User: The target is the bacterial nucleoid protein Hbs: MNKTELIDHIAQQADISKAAAGRALDAVIGGVKGTLKKGGSVTLVGFGTFAVGKRTARTGRNPRTGAAIKIKAAKVPKFRPGKALKDALN
The starting minibinder is: SNEMAIAMSVARKHLGGEAAREFVSLARRFLEAEESGDDERAARLYLEGLKRFPDAFNEMDDRLEQ

Co-folded model of the target and the binder:
């Protein structure tokens, strides 16, 4: 299922136009991105949590050669599924 | 549990002393909240963990998904 197919699904399930469904989906995506960029999170009970994980800068070793390597600080987007979502898959 | 074994391994790798004990306590409460289906409490503990223990909690989270 791609974005267009998901929009069609939303339009059918919510009984709204495809244009309105598209705007709603764009608003969800933008709301999550904007919230994470500001250091916040988005929790959808029964589904999961969108959050930002962090790694601090540090020095490590290449396990193959033993050479020192620098590991850059990074922010990573994360999604932690809730129990209801995990249970739906099994 | 395997999940708590992951938490303890991550604590030894990234933390020491009282910080390691605080991380393990937080991880236990988080895992219990997830298992019980208390999604709101699990989300709060998840976010607390990422804030207080960014390297450790992020690595634990990644390993829990494997």
């Amino acid at each position: 299922m791609n974005k267009t197919e998901l929009i069609d699904h939303i339009a059918q399930q919510a009984d709204i136009s495809k244009a309105a469904a598209g705007r709603a989906l764009d608003a969800v995506i933008g709301g999550v991105k904007g919230t994470l960029k500001k250091g916040g999170s988005v929790t959808l009970v029964g589904f999961g949590t969108f959050a930002v994980g962090k790694r601090t800068a540090r020095t490590g070793r290449n396990p193959r050669t033993g050479a020192a390597i620098k590991i850059k600080a990074a922010k990573v987007p994360k999604f932690r599924p809730g129990k209801a979502l995990k249970d739906a898959l099994n | 549990s395997n999940e708590m074994a992951i938490a303890m391994s991550v604590a030894r790798k990234h933390l020491g002393g009282e910080a390691a004990r605080e991380f393990v306590s937080l991880a236990r409460r988080f895992l219990e909240a997830e298992e019980s289906g208390d999604d709101e409490r699990a989300a709060r503990l998840y976010l607390e963990g990422l804030k207080r223990f960014p390297d450790a909690f992020n690595e634990m989270d990644d390993r829990l998904e494997q």
Where do they meet?

Expert: Mainly on the target's strands and neighbouring loops. Binder helix 3 lies against target Ser41, Thr43, Val45, Thr49 and Ala51, while helices 2 and 4 approach a basic stretch including target Lys54, Lys78 and Arg80. All structures and binding changes here are computed, not measured. Each round alters the binder and is compared with the reference, the best design so far.

User: Is Asp55Gln worse at binding than the starting reference?

Expert: No, they are predicted to be comparable, so Asp55 stays. In helix 4, it hydrogen-bonds to target Thr56, whereas glutamine only grazes Thr56 and Lys54. New packing elsewhere may offset the lost bonds.

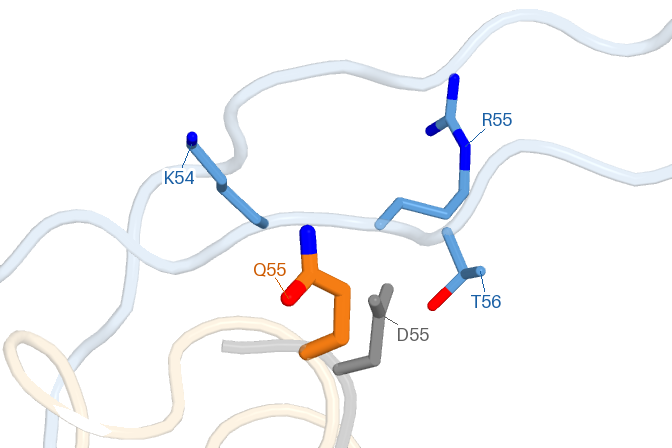
Asp55Gln beside target Lys54 and Thr56, with the old side chain gray, the new one orange and target residues blue. Only one of the repeated predictions is pictured each time, with dashes for its possible hydrogen bonds; some don't hold up in repeat predictions, and the text doesn't count them.

User: Is Ala43Glu a stronger or weaker binder?

Expert: Weaker, by prediction. Ala43, in helix 3, rests against target Thr43, and the variant cannot be placed reliably. A long, charged side chain probably fits poorly there.

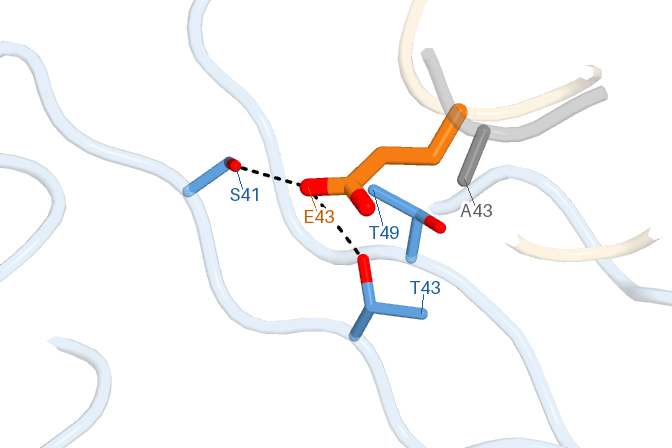
Ala43Glu with target Thr43 and Thr49.

User: Is Pro54Leu a gain or a loss?

Expert: A large predicted loss. Pro54 packs against target Lys54, and with leucine the binding position becomes uncertain. Proline's rigid ring may help shape the start of helix 4.

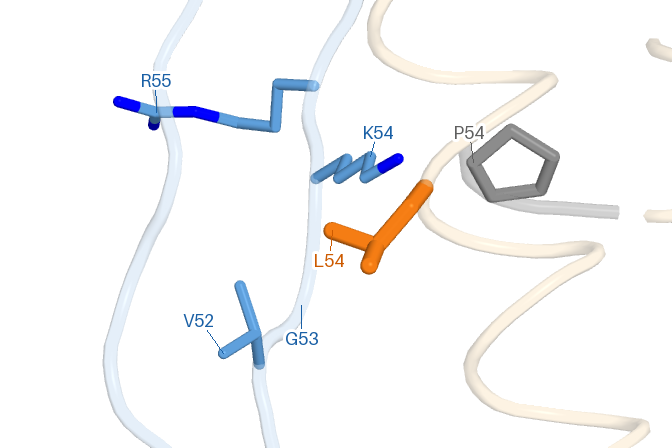
Pro54Leu, laid onto the earlier design's pose, near target Gly53 and Lys54.

User: Does Asn58Asp weaken or strengthen the association?

Expert: It strengthens it in the model and becomes the reference. Asn58, in helix 4, hydrogen-bonds to target Lys78. Aspartate forms salt bridges with both Lys78 and Arg55, and binder Asp62 also pairs with Arg55. Adding negative charge without bulk seems to suit this basic patch.

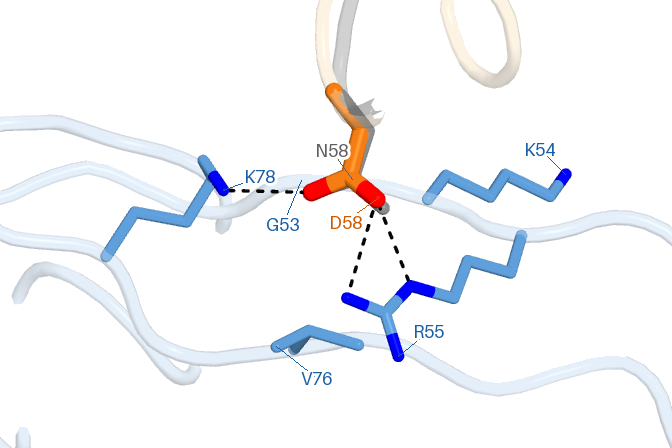
Asn58Asp with target Arg55 and Lys78.

User: How does Tyr46Phe look for binding?

Expert: Poor; predicted binding deteriorates. Tyr46, in helix 3, touches target Thr49 and Arg80, while phenylalanine keeps only Arg80. Binder Asp58 also loses its packing against target Lys78. The hydroxyl may help the ring span this surface.

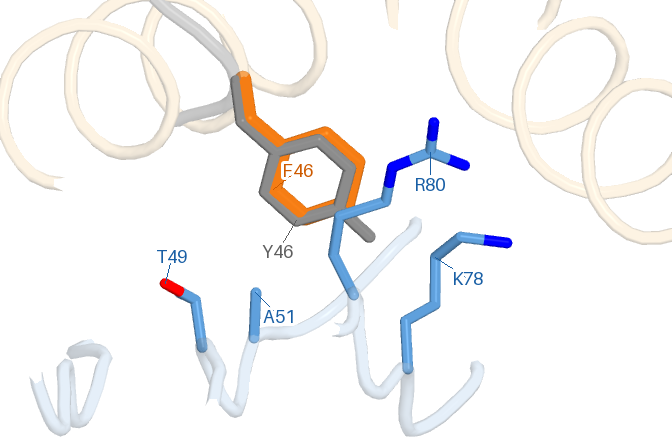
Tyr46Phe with target Thr49 and Arg80.

User: Is Leu50Arg a stronger binder than the reference?

Expert: No, it is predicted to be far weaker, with no dependable bound structure. Leu50, in helix 3, lies against target Lys78. Arginine plausibly spoils a close nonpolar fit and adds like-charge repulsion.

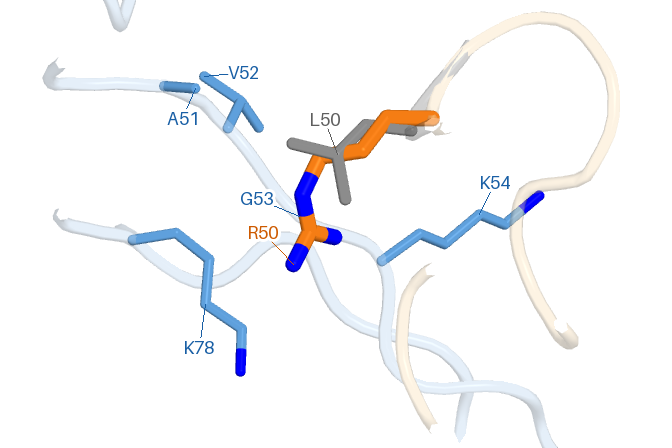
Leu50Arg near target Lys54 and Lys78.

User: Is Asp61Glu worse at binding?

Expert: Yes, the prediction is worse. Both acids bridge from helix 4 to target Lys78 and Arg80, but glutamate packs against Arg80 instead of Lys78. Binder Tyr46, Asp55 and Asp58 lose contacts too, suggesting that the extra length unsettles the interface.

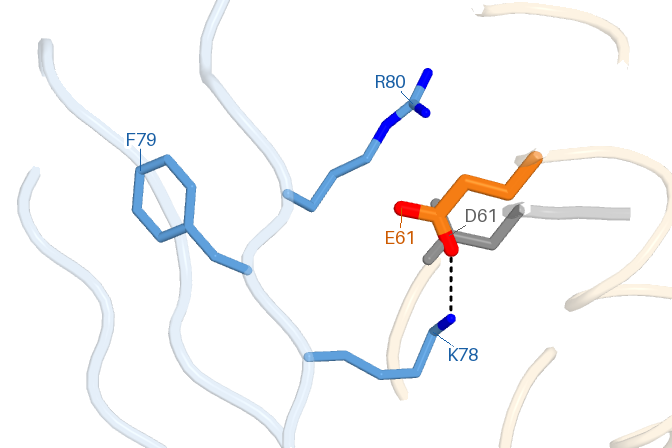
Asp61Glu with target Lys78 and Arg80.

User: Is Glu65Met stronger or weaker?

Expert: Stronger, as modelled, and it is carried forward. Near the end of helix 4, a salt bridge to target Arg80 gives way to packing against target Pro81. Binder Glu34 and Asp61 already pair with Arg80, so a nonpolar contact may be worth more than another acid.

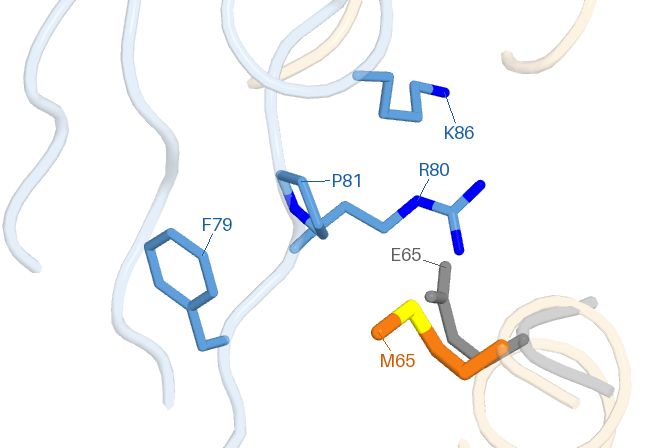
Glu65Met with target Arg80 and Pro81.

User: Are Glu34Met and Met65Ile together a gain or a loss?

Expert: A large computed loss. In the reference, helix 2's Glu34 bridges to target Arg80 and Lys86, and Met65 touches target Pro81. The variant has no trustworthy placement. Lost charge, isoleucine's branching or both could be responsible.

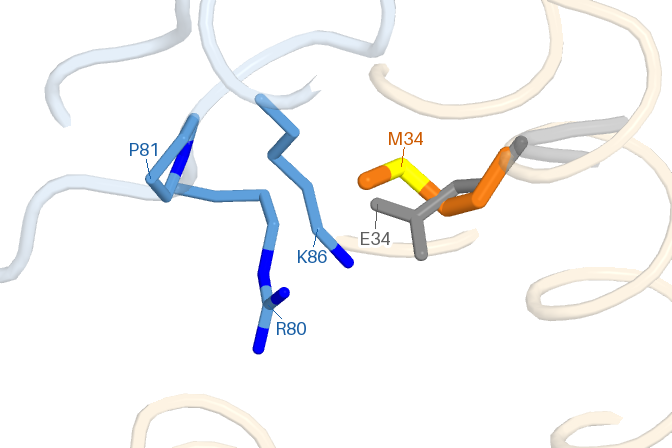
Glu34Met with target Arg80 and Lys86.

User: Does Leu50Phe weaken or strengthen the association?

Expert: It greatly weakens the predicted association. The ring keeps leucine's contact with target Lys78 and adds Val52 and Gly53. However, binder Asp61 stops packing against Lys78, and Glu34 loses its bridge to target Lys86. Despite new contacts elsewhere, the bulk may disturb the fit.

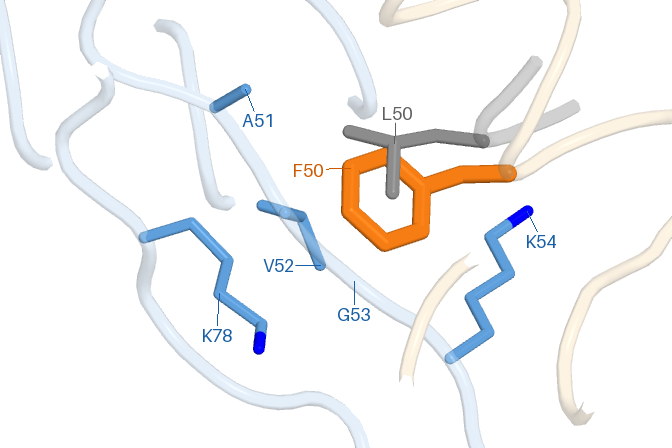
Leu50Phe with target Val52, Gly53 and Lys78.

User: How do Phe30Tyr and Tyr46Leu look together?

Expert: Very poor; predicted binding falls sharply. Phe30, in helix 2, and Tyr46 both lie against target Arg80, with Tyr46 also covering Thr49 and Ala51. Aromatic rings often pack well against arginine, but the variant's placement is unresolved and the substitutions' effects cannot be separated.

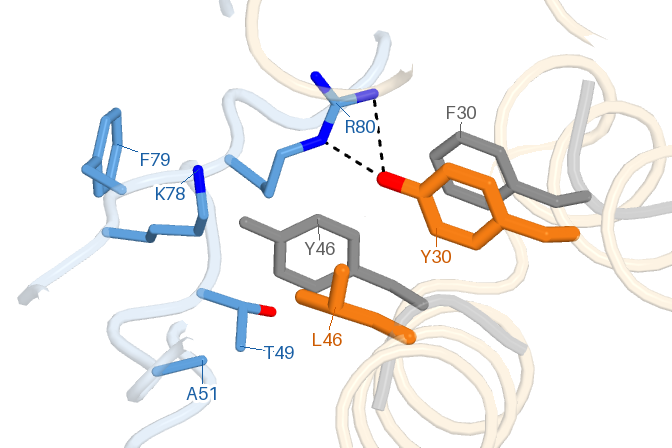
Phe30Tyr and Tyr46Leu with target Thr49, Ala51 and Arg80.

User: Is Ala43Gln a stronger binder?

Expert: No, it is predicted to be weaker. Alanine only brushes target Thr43 and Thr49 in this reference. Glutamine hydrogen-bonds to Thr43, but binder Asp39 loses its bond to the backbone of target Gly46. Glutamate also fares worse here, so size is a likelier problem than charge alone.

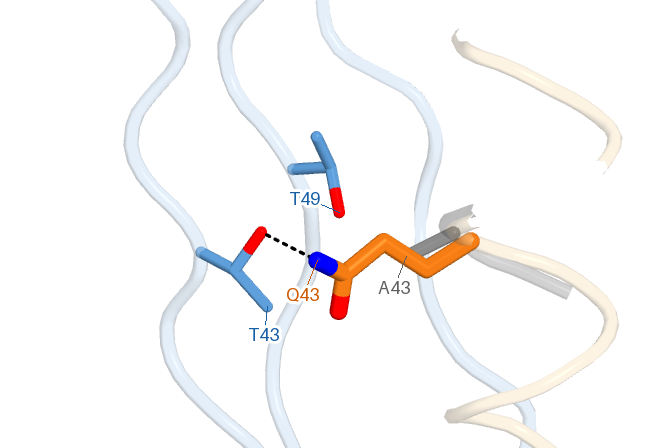
Ala43Gln with target Thr43 and Thr49.

User: Is Phe30Lys worse at binding?

Expert: Yes, far worse in the prediction, and no reliable complex emerges. The ring against target Arg80 is replaced by a positive charge, which probably repels that arginine.

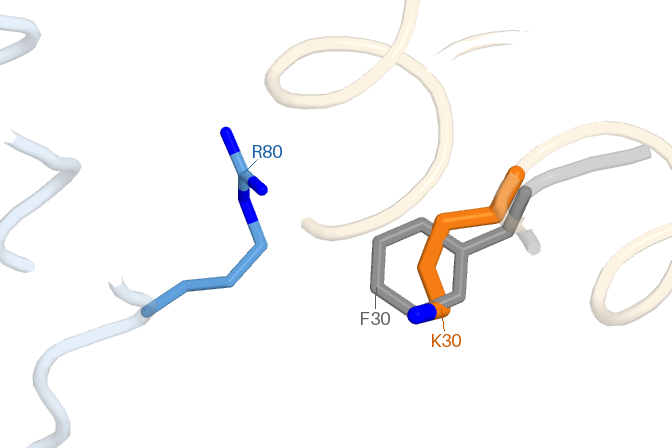
Phe30Lys with target Arg80.

User: Is Leu64Ala stronger or weaker?

Expert: Predicted to be stronger, making it the reference. Leu64, in helix 4, packs against target Arg80, which alanine hardly reaches. Binder Met65 now packs against Arg80, and Glu3 in helix 1 forms a salt bridge with it. Trimming the leucine may make room for these partners.

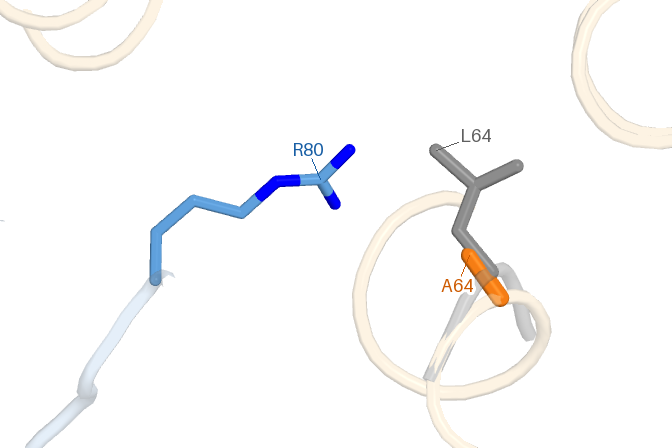
Leu64Ala with target Arg80.

User: Are Glu40Leu and Ala43Gly a gain or a loss?

Expert: A predicted gain, and both enter the reference. Glu40 scarcely touches target Val45, whereas leucine packs against Val45 and Thr43. Glycine retains only a trace of alanine's Thr43 contact. Binder Tyr46 gains packing on target Thr49 and Lys78, and Leu47 on target Gly40. Helix 3 may sit closer, though neither substitution can be credited alone.

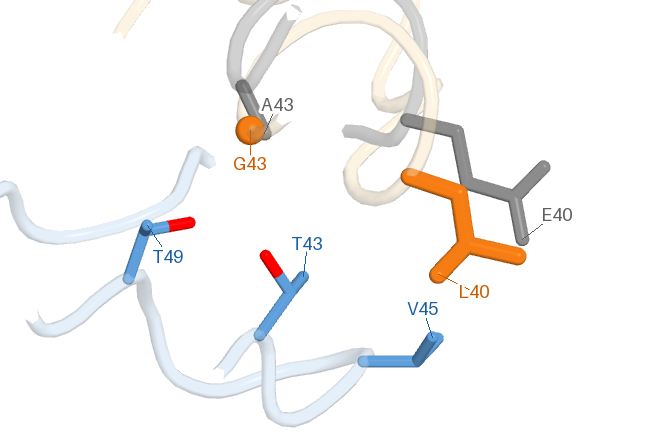
Glu40Leu and Ala43Gly with target Thr43, Val45 and Thr49.

User: Does Leu50Gln weaken or strengthen the association?

Expert: It weakens it greatly in the model, leaving the bound arrangement uncertain. A polar amide replaces the leucine against target Lys78. With arginine and phenylalanine also far worse, both leucine's shape and its nonpolar character seem to matter.

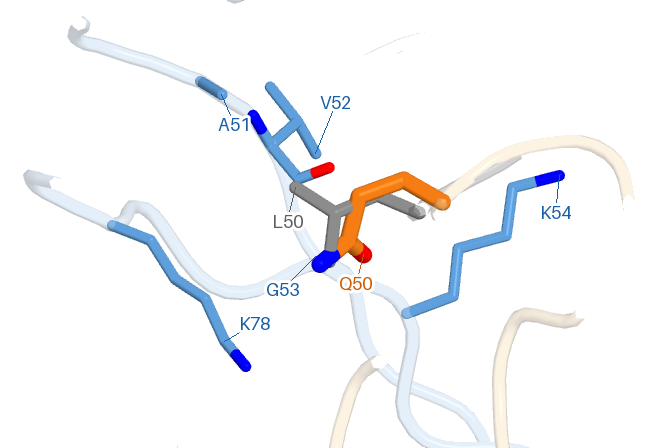
Leu50Gln near target Ala51 and Lys78.

User: How does Tyr46Trp look?

Expert: Very poor; computed binding drops steeply. Tryptophan keeps tyrosine's contacts with target Thr49, Ala51, Lys78 and Arg80 and adds Phe79. Yet binder Pro54, Asp55 and Asp62 lose contacts with target Lys54, Thr56 and Arg55, respectively. The larger ring may displace helix 4.

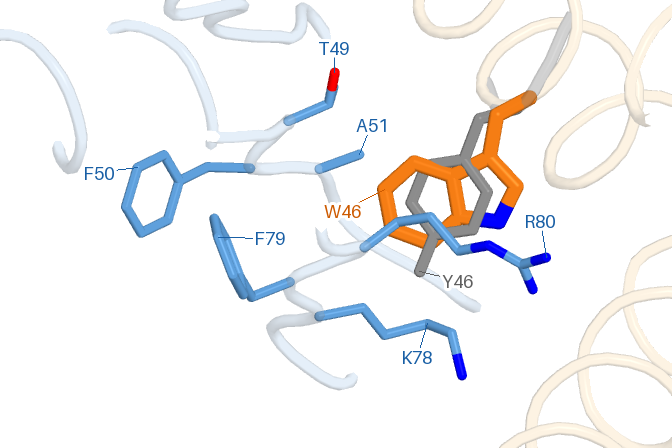
Tyr46Trp with target Thr49, Ala51, Lys78, Phe79 and Arg80.

User: Which design is best overall?

Expert: The one carrying Glu40Leu, Ala43Gly, Asn58Asp, Leu64Ala and Glu65Met. It is predicted to bind far better than the start, with a confidently modelled interface.

Its sequence is: SNEMAIAMSVARKHLGGEAAREFVSLARRFLEAEESGDDLRAGRLYLEGLKRFPDAFDEMDDRAMQ

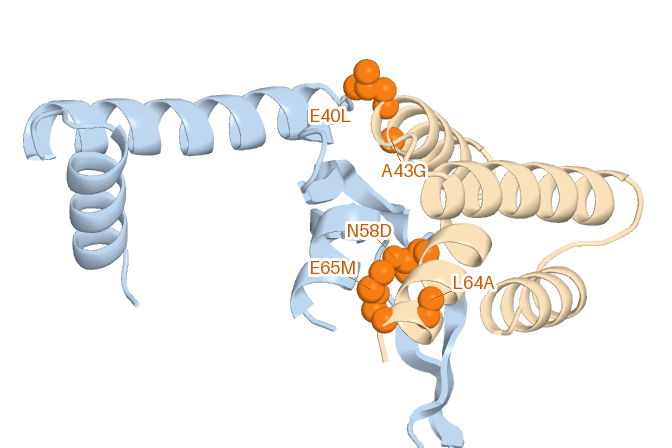
The whole final complex, with the target pale blue, the binder pale orange and the changed side chains as orange spheres.

User: What does this target want from a binder?

Expert: The predictions favor acids facing target Arg55, Lys78 and Arg80, especially short aspartates at binder positions 58 and 61, supported by Glu34 and Asp62. They favor closely fitted packing from binder Phe30 and Tyr46 against target Arg80, Leu50 against Lys78, and Pro54 against Lys54.

Around those anchors, they prefer a small residue at binder position 64, methionine at 65 against target Pro81, and leucine at 40 paired with glycine at 43 by target Thr43 and Val45.

They disfavor positive charge at binder positions 30 and 50, polar replacements for Leu50, removing Tyr46's hydroxyl, and extra bulk at 43, 46, 50 or 61, even when the larger side chain makes new contacts.